Scientist: A loop tryptophan marks this site on an AAA family ATPase from the Terrabacteria group. The binder is a nanobody, numbered sequentially rather than by antibody convention.

Target: MPLPEGRGNVELAERLPHVRWIGGGSGAGKTTVAARLAADHGLRLYSCDPMQSDHARRSNPVDHPLLHDFLAMDMDERWVNRPPSVMLKTFHGFQGEGFHLILEDLLALPEEPPILAEGYKLLPRLVSPLLSGPNQAVWLVPTPPFRRVAVEMRGSTWDIAGRTSNAERALVNLLARDELFTGEVVKQAAALALRVIEVDGTLSLEDLTMRVAERLGLT

Starting nanobody: QLQLQESGPGLVKPSETLSLTCTVSGGSVSSGEYYWGWIRQPPGKGLEWIGHIFSGIVSTYNPSLENRVTISVDTSKNQFSLKLSSVTAADTAVYYCARWPVGIDDFDDDFWDYRGQGTLVTVSS

Predicted complex (target, then binder):
């Protein structure tokens, strides 16, 4: 749903030239890279994930049916019972539901300092029409082995799989769903001539951060 | 085992600054993969995210509170703190400190994995 003042993506792009965007898949280092860049370059960091509870409070079942359907599911229905392709198609953040809430947040923030926005919800197809130039966005996509390691390193303190009746199937489903999502991100980015960095662990955090800074015109 | 404990005054006068500290034990507040932050629950209402700091480096605040809120870290004491200036009766709430992981972007219920027990702060003359 467009904002009340929005007259299309051209007007929004003119209001958001101070925003740089880091999208991509979970576990690719987006947040850590973004935080370092924001500190090094004096940018305001906007991270999508911490806003989720606020966005849920601002949501409703008419405009955000995927979110409300998901919240009504128990953990097995979320992660065990449904195939990964259905999990992808019904997950609000992967389908762009609620992106207008991110835009409302960004438009409510001061234009100075410039904003660095990051999160998997920043889909190439949604961000592309908001860009004023080629050095304003990048997508970080983890390889499947790198994503698996990131999930395993998190352990049991926040473990989706462990909160289900079948942790092994839940983990397999989560990883398969995430691989489908990163494939979609890569496909959208390619179709829109947007920049992707594949993260496989061969670059140090410092080197990855420097490469992202270059792609975002922060050198 | 990680534990978070809020401390600070339970009564604050209108127009003054609410100040709370969260003491972290069983882990490090400077850990590089976590947000450390504050949430509150006003009487009879839902939880409201106040803000967080990532790795002791970058603070991010709820836009509705941004002009009044500061979150900071003291790594030497393994603590992080909340200051909310110019308080009114509307700021009366139970305040919780919490931690939530980075990189678990797809979990929509509760975003924290550890939370303090909460402390009631009343704004009153």
């Amino acid at each position: 749903m467009p904002l009340p003042e929005g007259r299309g993506n051209v007007e929004l792009a003119e209001r958001l030239p101070h925003v740089r965007w880091i999208g991509g898949g979970s576990g690719a280092g987006k947040t850590t890279v973004a935080a370092r860049l924001a500190a090094d370059h004096g940018l305001r960091l906007y991270s999508c994930d911490p806003m989720q509870s606020d966005h849920a409070r601002r949501s409703n079942p008419v405009d955000h049916p995927l979110l409300h359907d998901f919240l009504a599911m128990d953990m097995d229905e979320r992660w065990v019972n449904r195939p990964p392709s259905v999990m992808l198609k019904t997950f609000h953040g992967f389908q762009g539901e609620g992106f207008h809430l991110i835009l409302e947040d960004l438009l409510a923030l001061p234009e100075e300092p410039p904003i660095l926005a990051e999160g998997y919800k920043l889909l190439p197809r949604l961000v592309s029409p908001l860009l004023s130039g080629p050095n304003q966005a990048v997508w970080l996509v983890p390889t499947p082995p790198f994503r698996r390691v990131a999930v395993e390193m998190r352990g049991s303190t926040w473990d989706i799989a462990g909160r289900t009746s079948n942790a092994e199937r839940a983990l397999v489903n989560l990883l398969a769903r995430d691989e489908l999502f990163t494939g979609e991100v890569v496909k959208q980015a390619a179709a829109l001539a947007l920049r992707v960095i594949e993260v496989d662990g061969t670059l140090s955090l410092e080197d990855l951060t420097m490469r992202v800074a270059e792609r975002l015109g922060l050198t | 085992q990680l534990q978070l404990q809020e401390s600070g005054p339970g009564l604050v006068k209108p127009s003054e600054t609410l100040s709370l500290t969260c003491t972290v034990s069983g882990g490090s507040v400077s850990s590089g993969e976590y947000y450390w932050g504050w949430i509150r629950q006003p009487p009879g209402k839902g939880l409201e995210w106040i803000g967080h700091i990532f790795s002791g480096i970058v603070s991010t605040y709820n836009p509705s509170l941004e002009n009044r809120v500061t979150i900071s870290v003291d790594t030497s004491k393994n603590q992080f703190s909340l200051k909310l200036s110019s308080v009114t009766a509307a700021d009366t709430a139970v305040y919780y400190c919490a931690r939530w992981p980075v990189g678990i972007d797809d979990f929509d219920d509760d975003f924290w994995d550890y939370r303090g027990q909460g402390t009631l702060v009343t704004v009153s003359s």

Colleague: Every structure and binding verdict here comes from computation, not measurement.

Scientist: Choose one label for p.Thr60Arg, p.Asp113Ser and p.Tyr114Leu together: beneficial, detrimental or neutral.

Colleague: Predicted strongly detrimental. Originally, CDR2's Thr60 hydrogen-bonds to target Leu45's backbone, while CDR3's Asp113 and Tyr114 rest against target Trp158 and Thr157. The variant cannot be placed reliably, so the cause is unclear.

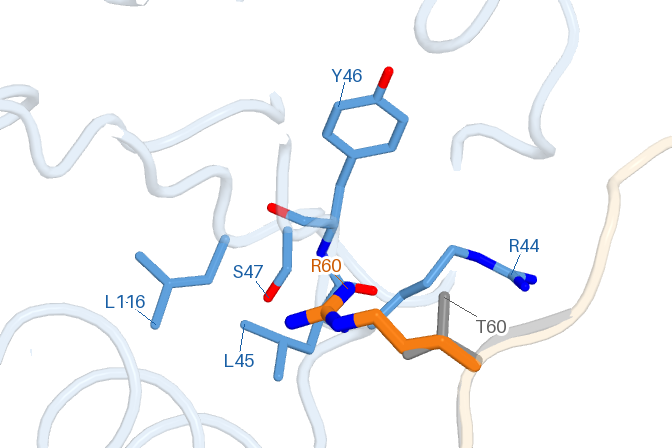
p.Thr60Arg overlaid on the earlier pose near target Leu45, with the old side chain gray, the new orange and target residues blue. Each close-up shows one of several predicted models, with close polar atoms joined by dashes; some don't hold up in repeat predictions, and the text doesn't count them.

Scientist: Are p.Ile104Met, p.Asp105Ser and p.Asp108Leu predicted to improve on the start?

Colleague: Yes, and they carry forward. Binder position 104 moves from target Arg154 to Trp158, and 105 trades target Ser26 and Tyr120 for a hydrogen bond to Asp49's backbone. Leu108 only grazes target Arg163, whereas Asp108 lay against target Leu67, Phe70 and Phe91. Removing charge from those greasy surroundings may help, but no substitution is isolated.

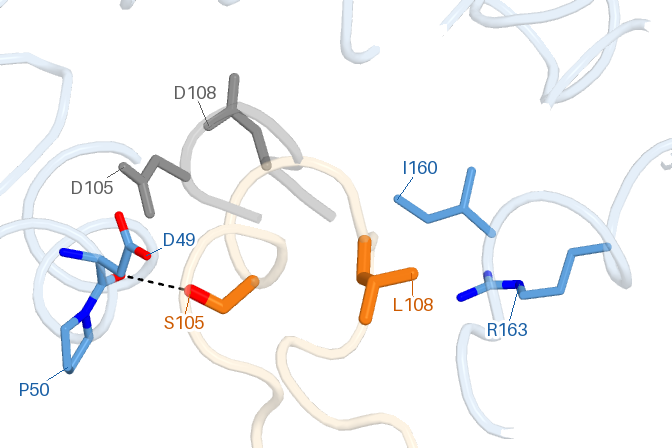
p.Asp105Ser and p.Asp108Leu near target Asp49 and Arg163, with the old binder overlaid on the new pose.

Scientist: Before I order p.Val58Ala with p.Asp109Pro, do they hurt binding?

Colleague: Yes, predicted binding suffers. The shorter Ala58 keeps target Ala35 but loses Leu45, and Pro109 forfeits a salt bridge to target Arg78. Either loss could matter.

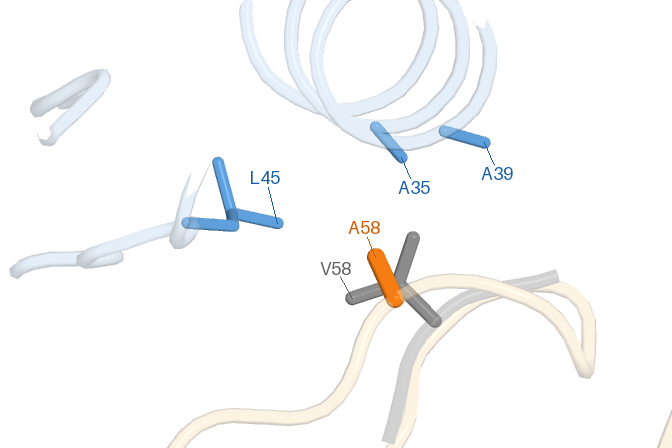
p.Val58Ala beside target Ala35 and Leu45.

Scientist: Is p.Gly32Glu with p.Met104Asn an improvement or a regression?

Colleague: Neither; it is predicted on par. Glu32 in CDR1 settles against target Thr32, while Asn104 gives up target Trp158. Gain and loss may cancel.

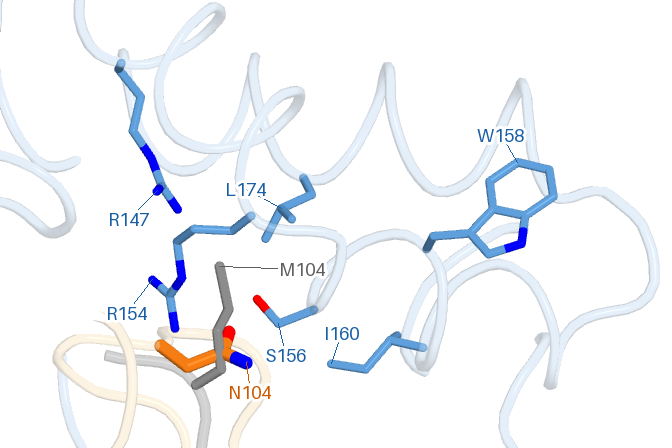
p.Met104Asn near target Arg154 and Trp158.

Scientist: Can p.Val58Leu, p.Pro101Asp and p.Met104Gln out-bind the best design so far?

Colleague: No, a predicted tie. Leu58 keeps target Leu45, Asp101 gains a salt bridge to target Arg154, and Gln104 exchanges target Trp158 for Ser156. Hydrogen bonds lost from binder Tyr34, Val102 and Gly103 may offset the bridge.

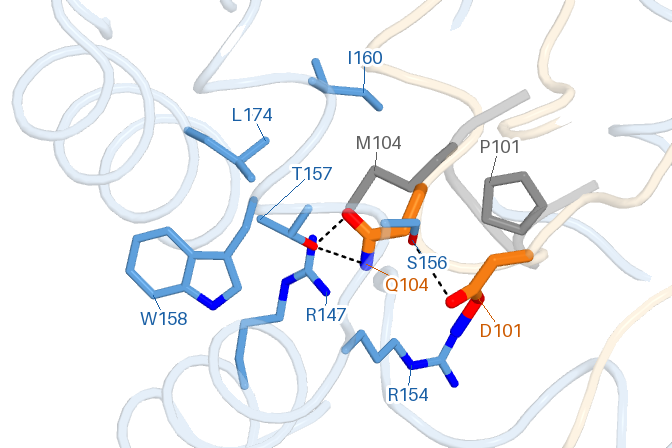
p.Met104Gln and p.Pro101Asp near target Arg154 and Ser156.

Scientist: Which label fits p.Thr60Gln with p.Asp106Glu?

Colleague: Predicted beneficial, and both are kept. The longer Gln60 lies against target Tyr46 and Ser47, hydrogen-bonding to the latter's backbone. Binder position 106 leaves target Tyr120 and Lys121 for Ile160, sacrificing a hydrogen bond and salt bridge but escaping target Asp49's negative charge. Better reach or less repulsion could explain it.

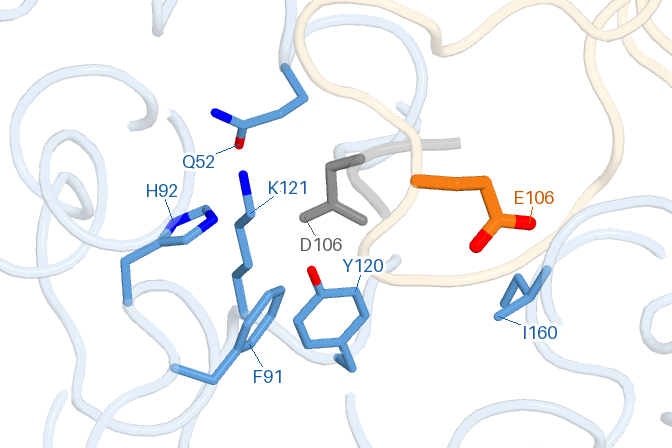
p.Asp106Glu among target Tyr120, Lys121 and Ile160.

Scientist: Is the trial of p.Ile57Trp, p.Gln60Val and p.Ser105Val an improvement?

Colleague: No, a large predicted step backward. Trp57 shifts from target Ala35 to Arg36 and Ala39, and Val105 meets target Phe91, Phe94 and Tyr120. But Val60's side chain cannot hydrogen-bond to target Ser47, which may outweigh the added packing.

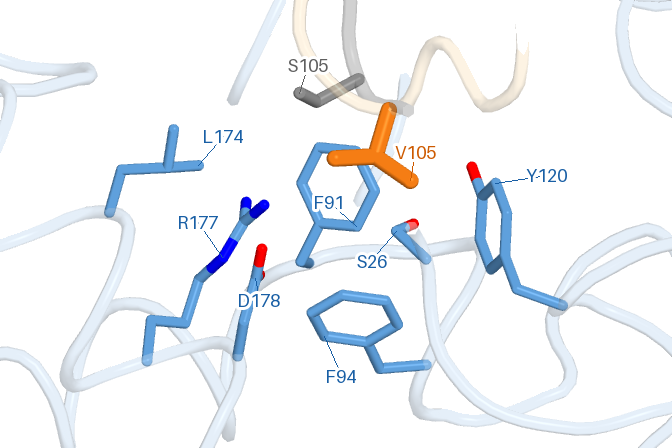
p.Ser105Val near target Phe91, Phe94 and Tyr120.

Scientist: Before ordering p.Phe54Thr with p.Gly103Arg, should I expect harm?

Colleague: Yes, modelled binding suffers badly. Binder Phe54 covers target Thr31, Thr32 and Ala35 on a helix; threonine merely brushes the last. Arg103 also brings positive charge near target Arg147 and Arg154. Both are plausible causes.

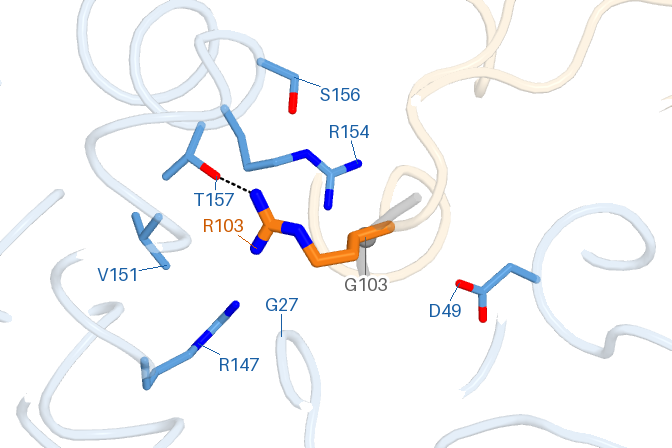
p.Gly103Arg near target Arg147 and Arg154.

Scientist: Improvement or regression for p.Ile57Leu, p.Ser105Thr and p.Phe111Leu?

Colleague: Neither, by prediction. Thr105 hydrogen-bonds to target Arg177 and Asp178, Leu57 loosens from target Ala35, and Leu111 swaps target Ser53 for Pro50. Binder Leu108 also loses packing, perhaps balancing the new bonds.

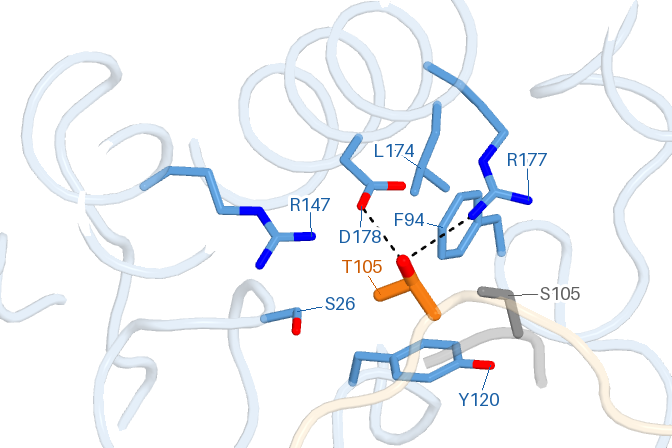
p.Ser105Thr near target Arg177 and Asp178, with the old binder overlaid on the new pose.

Scientist: Can p.Gln60Asn with p.Glu106Leu out-bind the best design so far?

Colleague: No, it is predicted to fall far short. Asn60 retains an amide but loses the bond to target Ser47, suggesting that length matters. However, Leu106 moves from target Ile160 to Trp79 and Trp158 and the nanobody shifts, so blame is uncertain.

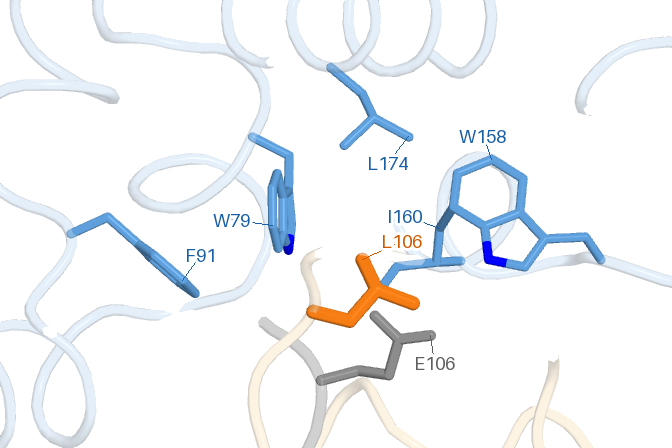
p.Glu106Leu near target Trp79, Trp158 and Ile160.

Scientist: Your label for p.Phe54Tyr, p.Ser105Val and p.Phe111Ser?

Colleague: Predicted neutral. The nanobody repositions, yet Tyr54 keeps a ring on target Thr31 and Ala35 and hydrogen-bonds to Thr32. Val105 meets target Asp49 and Gln52, while Ser111 replaces packing against target Ser53 with hydrogen bonds, apparently an even exchange overall.

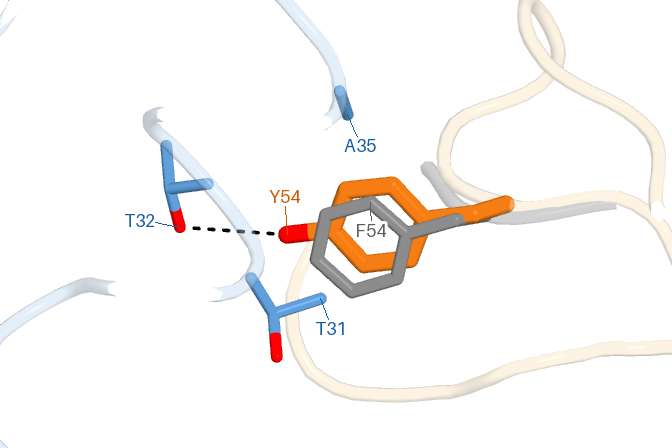
p.Phe54Tyr beside target Thr31, Thr32 and Ala35.

Scientist: Would p.Phe54His with p.Asp110Glu be an improvement?

Colleague: No, a predicted step backward. The smaller, more polar His54 retains only target Ala35. Binder position 110, previously without a steady partner, gains a salt bridge to target Arg163, seemingly too little to repay packing lost here and at binder Ile57 and Leu108.

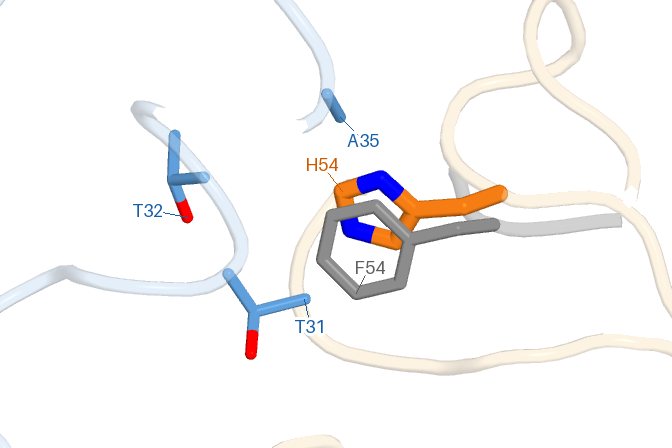
p.Phe54His beside target Thr31, Thr32 and Ala35.

Scientist: Before p.Val29Ile and p.Val102Ile go on the order sheet, do they hurt?

Colleague: No, they are predicted to help, and both stay. The larger Ile102 keeps target Thr31 and adds Arg154, packing against it and hydrogen-bonding through its own backbone. Binder position 29 has no lasting contact either way, so Ile102 seems the likelier contributor, though it is not tested alone.

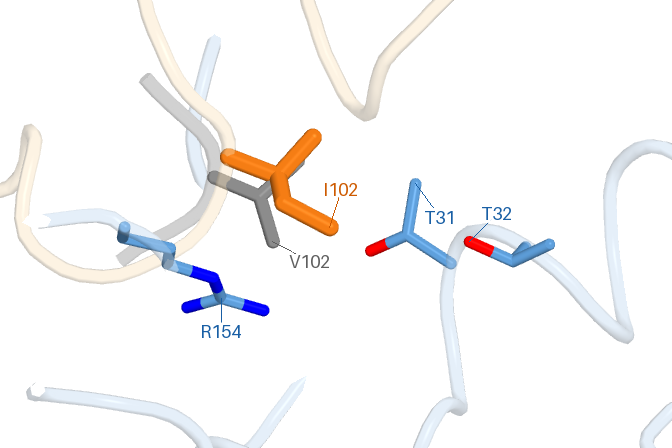
p.Val102Ile near target Thr31 and Arg154.

Scientist: Is p.Gly32Glu with p.Met104Ile an improvement or a regression?

Colleague: Neither; predicted binding is level, so they are not kept. Glu32 gains a salt bridge to target Arg36, but Ile104 only skims target Trp158 and binder Glu33 loses its hydrogen bond to target Thr32, possibly cancelling the gain.

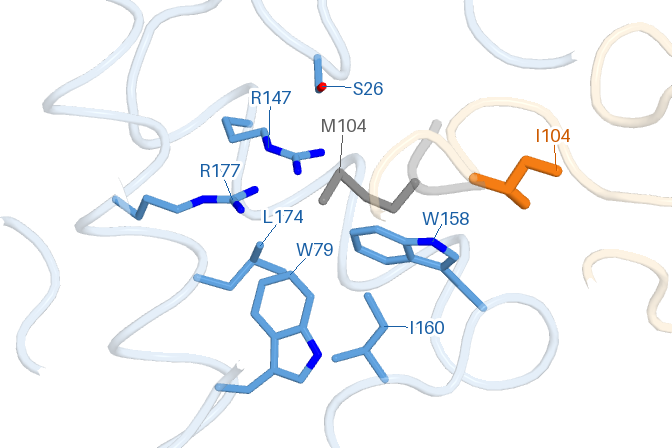
p.Met104Ile near target Trp158.

Scientist: Which design is best overall?

Colleague: The one combining p.Val29Ile, p.Thr60Gln, p.Val102Ile, p.Ile104Met, p.Asp105Ser, p.Asp106Glu and p.Asp108Leu. It is predicted to bind far better than the start, with a confidently modelled interface.

Final nanobody: QLQLQESGPGLVKPSETLSLTCTVSGGSISSGEYYWGWIRQPPGKGLEWIGHIFSGIVSQYNPSLENRVTISVDTSKNQFSLKLSSVTAADTAVYYCARWPIGMSEFLDDFWDYRGQGTLVTVSS

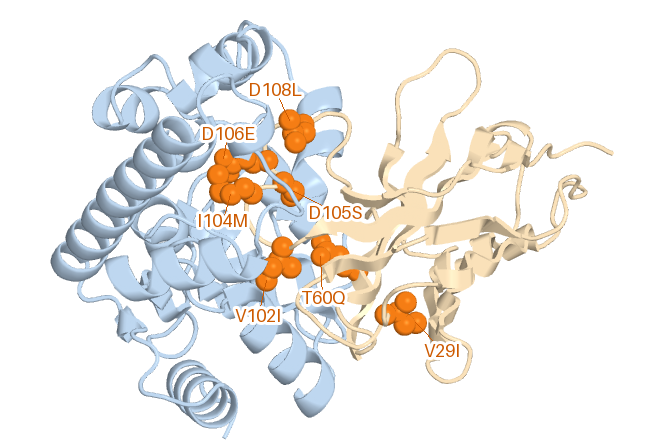
The final complex, with the target pale blue, the binder pale orange and substituted side chains as orange spheres.

Scientist: So what does this target want?

Colleague: Grouped substitutions make this an inference, but the predictions favor phenylalanine or tyrosine at binder position 54 against the target helix, valine or leucine at 58 against target Leu45, and glutamine at 60 to reach target Ser47's backbone. Framework Glu66, never varied, pairs with target Arg44.

In CDR3, they favor isoleucine at 102 between target Thr31 and Arg154, glutamate at 106, which ends up paired with target Arg177, and leucine over aspartate at 108. Met104 covers target Trp158, though binder positions 104, 105 and 111 all vary in designs that tie.

They disfavor threonine or histidine at 54, shorter side chains at 60, and arginine at 103 beside the target's arginines. An added salt bridge brings no predicted gain in the trials where existing packing or hydrogen bonds are lost alongside it.